Researcher: The target is a lipocalin family protein from Flavobacteriaceae, or possibly one domain of it: MKNIKKLLLMFTLVFAVASCTSDDDAGIDNKLLGTWEVTEAEDGMEVSIVAKFNANDTGTMATVATFGGEPFIDQTFDFTYSVDGDQLTMTMDGDTEISTYSVSGDRLTITDSEGDSFVLTKV

The starting binder is an antibody Fv, numbered sequentially along each chain: VH: QVQLQQSGPGLVKPSQTLSLTCGISGDSVSNTDAAWNWLRQSPSRGLEWLGRTYYDSRWKNDYAVSMKSRITINPDTSRNQFSLQLNSVTPEDTAVYYCARDVRKFRLIPLVVFDVWGRGTLVTVSS VL: QSVLTQPPSASGTPGQRVTISCSGSSSSNLANLVNWYQQVPGKPPKLLIYYNSERPSGVSDRFSGSKSGTSASLAISGLQSEDEADYYCEAADISLNEAVFGGGTKLTVL

In silico complex, binder last:
């Protein structure tokens, strides 16, 4: 199982030099657009990460984690993004991460700058 | 049943490298459900987490932001141990250093529970 | 940097119930799962409570944990002289992927 928490949490690390450009449209925006989810559950713990990519170059990433039915993480982050081929550039709280992504059917795979992949399923 | 045994010198001169080793018995450093941590404790700063190493498809490290430029933590699978190297030490690095196991049950979120601790090693940085 | 705040000291007499608080700010990036450690002088910390209220095997049921809002609490019932120790709370900073400890509470048994 791929660990998407690195994608969410690494965006708050200071990643100094990153390209943050591009305003508009890319030919593959249609494939990335929509809502994508990954869930992990074990031992009374349930984690859900939901990423939404909007057509206006914005998106949200929401994490809800519960233990014994009680939430202990419930956070939503706004991001902006751009695509260039298979490159996905996401900016969250002023920090920018360049990843690669692929969409195959209802699966979105995002590979971060350290080579870790995260797989989400279209909602 | 899991035990951690620390070794390394207790005196280090300023600007040198602090090096410690933690041996593991009753578990494997390659255990994918565990991470192997270094922490320290001093009267002025209390308990501080420094970093960890763990295996999750590949060997990975997480380091405290404050230590990231000076710290290295490496596993040694052949000896079933892991090490701490802290470069360019100053007297502010004087502390009791602990190794500890945390239990990694979930990979999507960063939960840490330090369930096994080494006995501690006092490291004094002094000229 | 996220901060966990504990009172620096607490006290009680044998047989009483004592509580120790641990609070994070409402705007912190700390997960709302708090772990507690007991440290007897000269010894390493020992896990006492994890995930707010779970007790590891081998820990007396005199120790219990709870959480309300951003505040966690460790309770010690039937206080005994061997409970005299330092107590630390800890939680994960989910944005930095780091463990954060409270400053510790020195418990004195009078």
């Amino acid at each position: 199982m791929k660990n998407i928490k690195k994608l969410l949490l690494m965006f708050t690390l200071v990643f100094a030099v990153a390209s943050c450009t591009s305003d508009d449209d890319a030919g593959i925006d249609n494939k990335l657009l929509g809502t994508w989810e990954v869930t992990e559950a074990e031992d009374g713990m349930e984690v859900s990460i939901v990423a939404k990519f909007n057509a206006n170059d914005t998106g949200t990433m929401a994490t809800v984690a519960t233990f014994g039915g009680e939430p202990f993480i419930d956070q939503t982050f706004d991001f902006t993004y751009s695509v260039d081929g298979d490159q996905l550039t996401m900016t969250m709280d002023g920090d920018t991460e360049i990843s690669t992504y692929s969409v195959s059917g209802d699966r979105l795979t995002i590979t971060d700058s350290e080579g870790d992949s995260f797989v989400l399923t279209k909602v | 049943q899991v035990q951690l045994q620390q070794s390394g010198p207790g005196l280090v001169k300023p600007s040198q490298t602090l090096s410690l080793t933690c041996g593991i018995s009753g578990d494997s450093v390659s255990n994918t459900d565990a991470a192997w941590n270094w922490l320290r404790q001093s009267p002025s700063r209390g308990l501080e987490w420094l970093g960890r190493t763990y295996y999750d498809s590949r060997w990975k490290n997480d380091y405290a932001v404050s230590m990231k430029s000076r710290i290295t933590i490496n596993p040694d699978t052949s000896r079933n141990q892991f090490s701490l190297q802290l470069n360019s030490v100053t007297p502010e690095d004087t502390a009791v250093y602990y190794c500890a196991r945390d239990v990694r049950k979930f990979r999507l979120i960063p939960l840490v529970v330090f369930d096994v601790w080494g006995r501690g090693t006092l490291v004094t940085v002094s000229s | 940097q996220s901060v966990l705040t504990q009172p620096p000291s607490a006290s009680g007499t044998p047989g009483q119930r004592v509580t120790i608080s641990c609070s994070g700010s409402s705007s912190s990036n700390l997960a709302n799962l708090v772990n507690w450690y007991q440290q007897v002088p000269g010894k390493p910390p020992k896990l006492l409570i994890y995930y707010n209220s779970e007790r590891p095997s081998g820990v007396s049921d005199r120790f219990s944990g709870s959480k309300s809002g951003t505040s966690a609490s460790l309770a010690i019932s039937g206080l005994q002289s061997e409970d005299e120790a330092d107590y630390y709370c800890e939680a994960a900073d989910i944005s930095l992927n780091e463990a954060v400890f409270g400053g510790g509470t020195k418990l004195t048994v009078l």

What does the site look like?

Modeller: Heavy-chain F106, L108, I109 and L111, all in CDR-H3, lie across target strands bearing E40, M45, V47, I49 and F72. Heavy-chain R58, K60 and K105 form salt bridges with the target's acidic D43, E114 and D116. The light chain meets target F67, F72, I73 and L9. All structures and outcomes here are computed, and none has been checked by experiment.

Researcher: Light-chain E54, in CDR-L2, rests against target F67. Is the E54W variant predicted to be a stronger binder?

Modeller: No, far weaker, and it has no reliable placement on the target. Tryptophan may be too bulky here, though no contacts are available to confirm that.

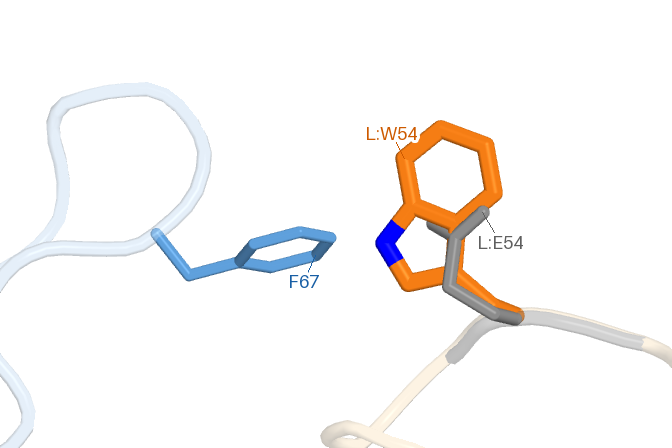
Light-chain E54W laid onto the earlier pose near target F67, with the old side chain gray, the new one orange and target residues blue. Only one of the repeated predictions is pictured each time, with dashes for its possible hydrogen bonds; a bond that most other predictions lack is treated as absent in the text.

Researcher: Heavy-chain P110, in CDR-H3, has no lasting contact with the target. Is predicted binding diminished by P110G?

Modeller: No, it is about the same. Glycine makes no lasting contact either, and light-chain I94 loses target L9. The loop apparently does not need proline's rigidity.

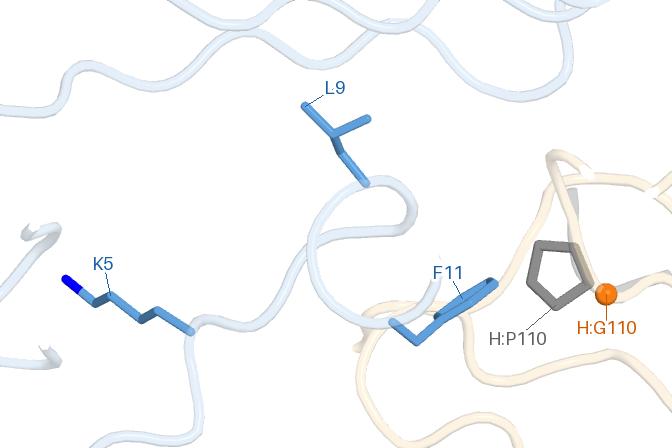
Heavy-chain P110G with target K5, L9 and F11.

Researcher: Following heavy-chain P110F at that same position, how does the binder compare with the best design so far?

Modeller: It is predicted to bind better, and the swap is kept. The phenylalanine has no steady hold on the target, but the pose shifts: light-chain L33 gains target F67, while light-chain I94 loses L9. The benefit is probably indirect, perhaps through the shape of the loop.

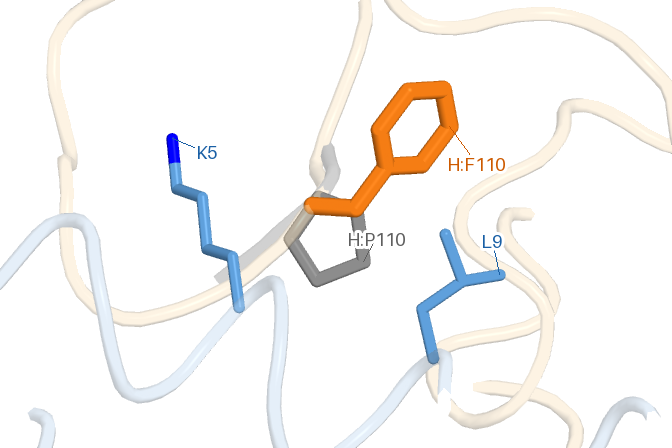
Heavy-chain P110F with target K5 and L9.

Researcher: Heavy-chain R52 is out of contact, light-chain A31 grazes target F72 and I73, and light-chain S95 grazes L9. Does heavy-chain R52W with light-chain A31V+S95Y leave binding intact?

Modeller: Yes, the prediction is essentially unchanged, and the swaps are not kept. V31 settles against F72 and I73, Y95 only brushes L9 and D93, and W52 stays out of contact. The pose moves, with heavy-chain L108 losing target F118 and heavy-chain L111 losing F72, so gains and losses may cancel.

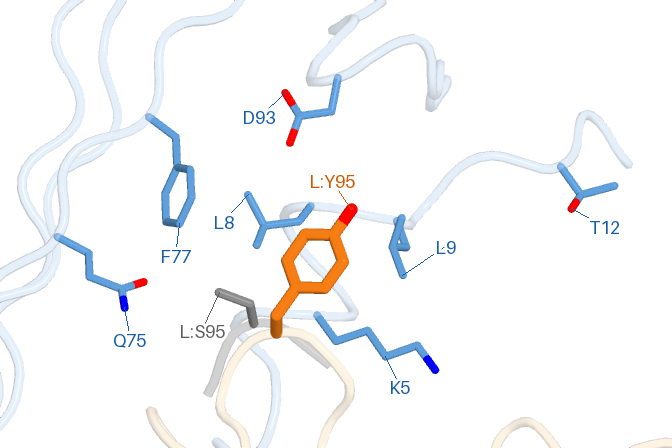
Light-chain S95Y with target L9, Q75, F77, D93 and neighbours.

Researcher: Light-chain N32 lies against target F72, with a hydrogen bond between their backbones. Light-chain I94 touches I73 and Q75, and S95 grazes L9. Is light-chain N32K+I94V+S95K a stronger binder?

Modeller: Yes, it is predicted to be stronger, and all three swaps carry forward. K32 preserves both interactions with F72, V94 holds I73 but not Q75, and K95 just reaches D93. Added positive charge plausibly suits this acidic target, but no single swap can take the credit.

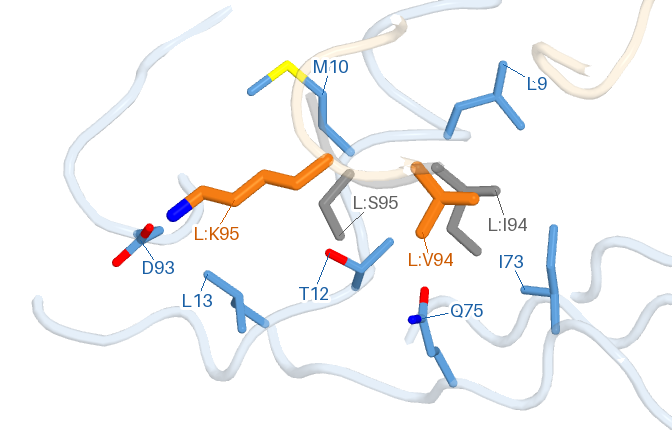
Light-chain S95K and I94V with target L9, I73, Q75, D93 and neighbours.

Researcher: Heavy-chain K60 pairs with target D116, heavy-chain I109 touches V47, F72 and I73, and light-chain L33 touches F72. Is binding diminished by heavy-chain K60R+I109M with light-chain L33M?

Modeller: Yes, sharply in the prediction, so they are dropped. R60 only skims E114, M109 loses its grip, and M33 touches F67 and F72. As the binder shifts, heavy-chain R58 and K105 lose their salt bridges to D116 and D43, and heavy-chain F106 leaves E40. New contacts with target K5, L8 and L9 do not compensate. Even conservative swaps seem able to unsettle this fit, though the culprit is unclear.

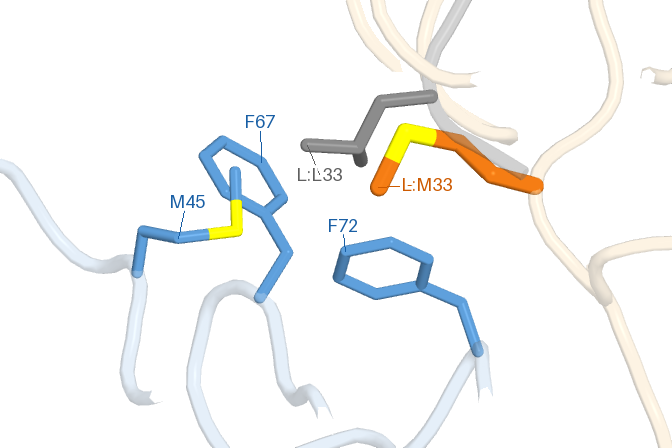
Light-chain L33M with target M45, F67 and F72.

Researcher: Light-chain L33 is back against target F72. Following L33R alone, how does the binder compare with the best design so far?

Modeller: It is predicted to bind far worse, with no dependable pose. A long, charged side chain probably suits the nonpolar surface around F72 poorly, however acidic the target is overall.

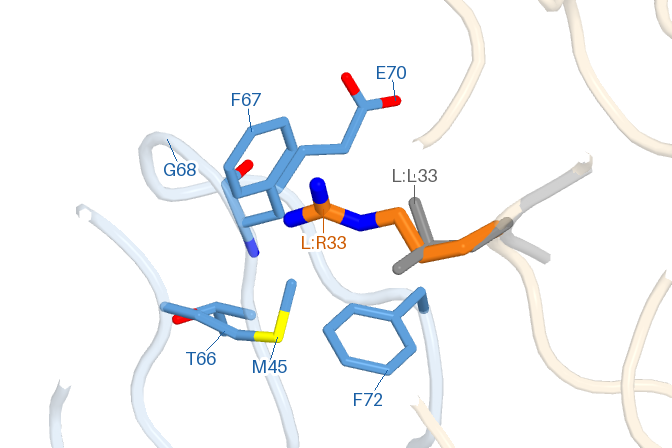
Light-chain L33R laid onto the earlier pose near target M45, F67, E70 and F72.

Researcher: Heavy-chain F106 covers target E40, A41, E42, M45 and V47. Light-chain N29 has no steady contact, and light-chain L33 touches F72. Does heavy-chain F106L with light-chain N29T+L33T leave binding intact?

Modeller: No, predicted binding is badly impaired, and no trustworthy complex emerges. Shrinking F106 and L33 plausibly removes nonpolar contact at two places, but the effects of the three swaps cannot be separated.

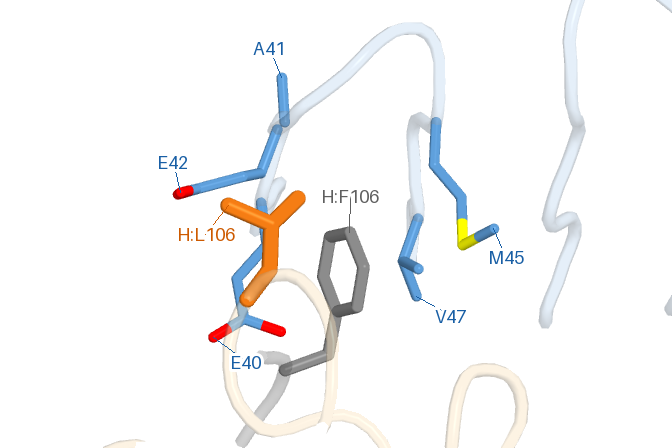
Heavy-chain F106L laid onto the earlier pose near target E40, A41, E42, M45 and V47.

Researcher: Heavy-chain F110 has no steady contact, light-chain E54 touches target F67, and light-chain V94 touches I73. Is heavy-chain F110I with light-chain E54K+V94L a stronger binder?

Modeller: No, it is predicted to be much weaker. K54 and L94 keep those partners and I110 meets target K5, but the pose shifts and heavy-chain F106 loses A41 and V47. That loosening may be the cost, and any of the swaps could cause it.

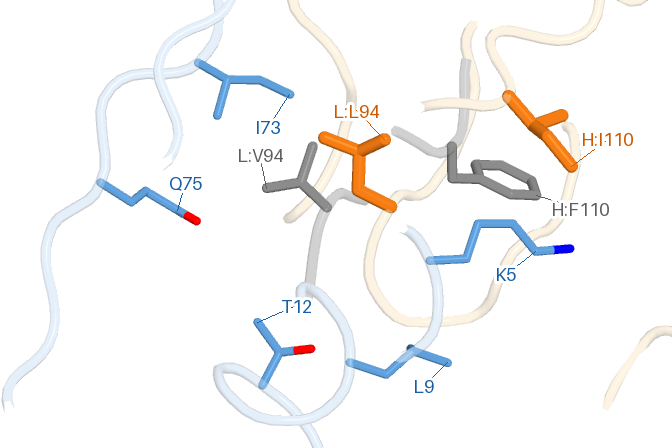
Light-chain V94L and heavy-chain F110I with target K5, L9, T12, I73 and Q75.

Researcher: Heavy-chain R58 forms salt bridges with target E114 and D116. Heavy-chain L108 sits against V38, T39, E40, V47 and I49, and its backbone hydrogen-bonds to E40. Light-chain A31 touches I73. Is binding diminished by heavy-chain R58G+L108M with light-chain A31P?

Modeller: Yes, greatly in the prediction, and the binder's position becomes uncertain. Glycine cannot form those salt bridges, methionine may fit the strands differently, and proline may distort CDR-L1. Any of these could contribute.

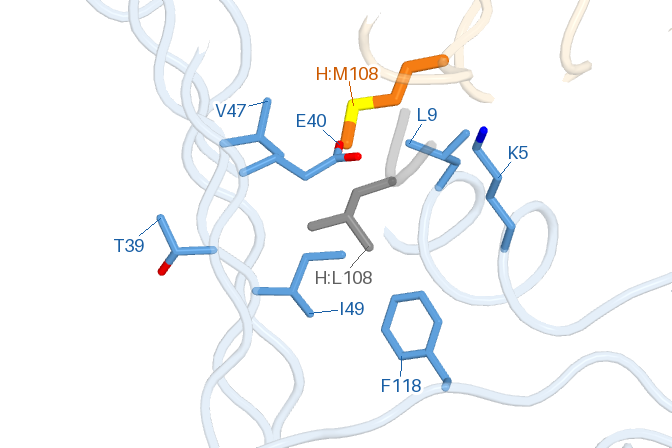
Heavy-chain L108M laid onto the earlier pose near target T39, E40, V47, I49 and neighbours.

Researcher: Heavy-chain N61, in CDR-H2, has no lasting target contact. Following N61E, how does the binder compare with the best design so far?

Modeller: It is predicted to bind comparably, and the swap is not kept. E61 also stays out of contact, which may explain the tolerance. The pose does move, bringing heavy-chain R52 near the like-charged target K5 and taking heavy-chain F106 off V47.

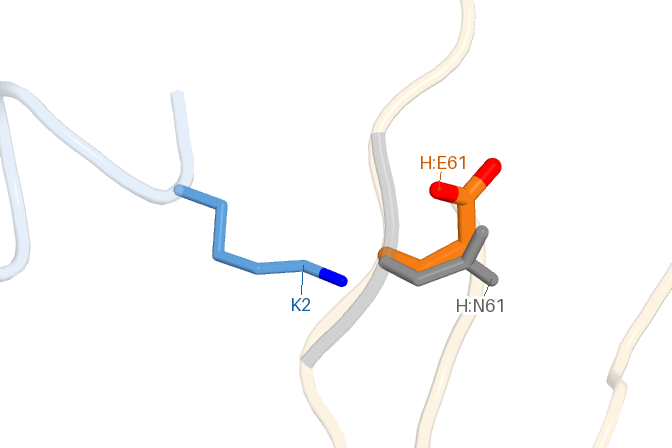
Heavy-chain N61E with target K2.

Researcher: The backbone of heavy-chain R107 hydrogen-bonds to target E40, heavy-chain I109 touches V47, F72 and I73, and F110 has no steady partner. Does heavy-chain R107A+I109R+F110Y leave binding intact?

Modeller: No, it is predicted to impair binding severely, leaving no credible pose. Alanine could in principle keep a backbone bond, so I suspect arginine among the nonpolar neighbours of I109, though that swap is not isolated.

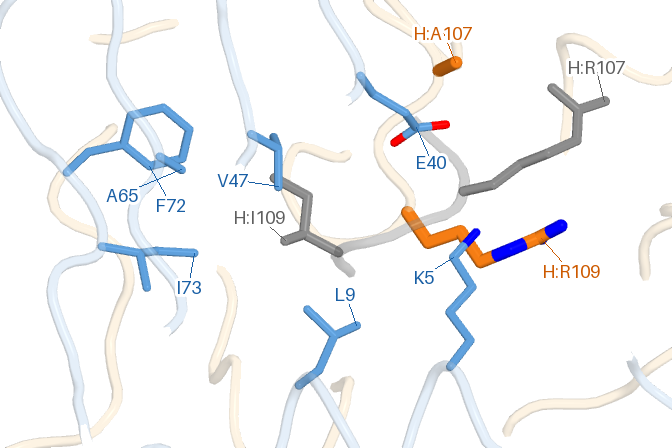
Heavy-chain I109R and R107A laid onto the earlier pose near target E40, V47, F72, I73 and neighbours.

Researcher: Heavy-chain L108 still sits against target V38, T39, E40, V47 and I49. Is the L108N variant a stronger binder?

Modeller: No, its predicted binding is far weaker. The binder shifts so that N108 meets target L8 instead, the backbone bond to E40 is gone, and heavy-chain F106 loses E40, A41 and V47. Asparagine is close to leucine in size but polar, which suggests that leucine's nonpolar fit anchors the loop.

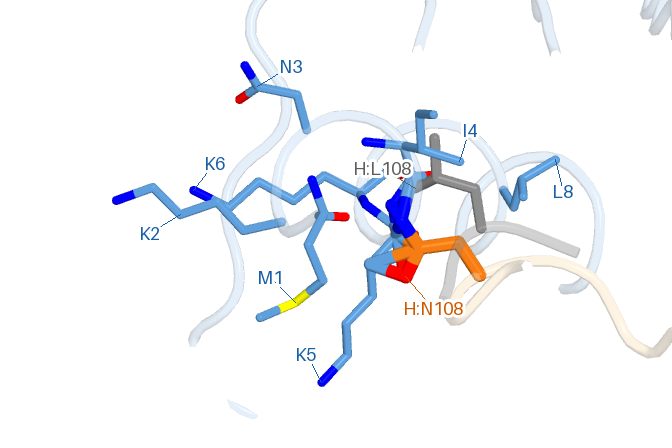
Heavy-chain L108N, with the old binder laid onto the new pose, near target residues M1 to K6 and L8.

Researcher: Light-chain N29 and A92 have no steady contacts, and light-chain N97 touches target L9. Is binding diminished by light-chain N29T+A92T+N97Q?

Modeller: No, predicted binding is enhanced, and all three swaps are kept. T29 makes a backbone hydrogen bond to target Q75 and rests against F77, Q97 retains L9, and T92 stays out of contact. Heavy-chain K105 gains M45 as heavy-chain L111 loses it, and light-chain V94 gains T63. The new contacts at T29 are a plausible cause, although N29T also appears in the much weaker variant with F106L and L33T and is never tried alone.

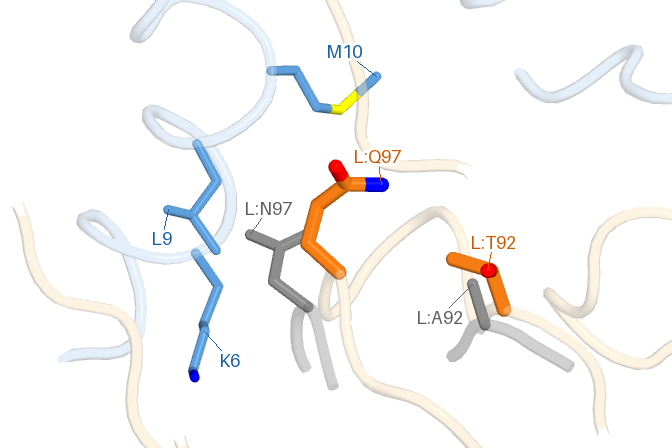
Light-chain N97Q and A92T with target K6, L9 and M10.

Researcher: Which design is best overall?

Modeller: That one, which combines heavy-chain P110F with light-chain N29T+N32K+A92T+I94V+S95K+N97Q. It is predicted to bind far better than the start, with a confidently modelled interface in which light-chain K95 forms a salt bridge with target D93 and touches F77. Its sequence is: VH: QVQLQQSGPGLVKPSQTLSLTCGISGDSVSNTDAAWNWLRQSPSRGLEWLGRTYYDSRWKNDYAVSMKSRITINPDTSRNQFSLQLNSVTPEDTAVYYCARDVRKFRLIFLVVFDVWGRGTLVTVSS VL: QSVLTQPPSASGTPGQRVTISCSGSSSSTLAKLVNWYQQVPGKPPKLLIYYNSERPSGVSDRFSGSKSGTSASLAISGLQSEDEADYYCEATDVKLQEAVFGGGTKLTVL

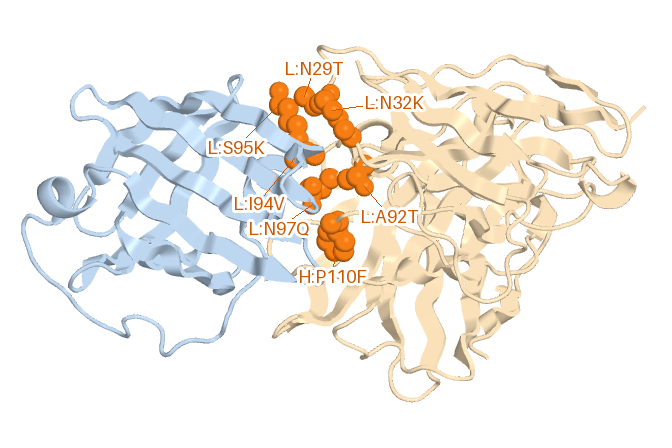
The whole final complex, with the target pale blue, the binder pale orange and side chains that differ from the start as orange spheres.

Researcher: So what does this target want from a binder?

Modeller: The predictions favor a nonpolar centre, with heavy-chain F106, L108 and I109 over the target's M45, V47 and I49 patch, and heavy-chain L111 and light-chain L33 against F72. Backbone hydrogen bonds tie heavy-chain R107 and L108 to E40, light-chain K32 to F72, and light-chain T29 to Q75. Around that centre, they favor positive side chains facing acids: heavy-chain R58 and K60 at E114 and D116, heavy-chain K105 at D43, and light-chain K95 at D93. Phenylalanine at heavy-chain 110 appears to help indirectly.

The clearest things to avoid are asparagine at heavy-chain 108, arginine at light-chain 33 and tryptophan at light-chain 54. Changes to heavy-chain R58, K60, F106 and I109 also fare badly, though they are only tried in combination. The predicted gains come from keeping those anchors and adjusting the residues around them.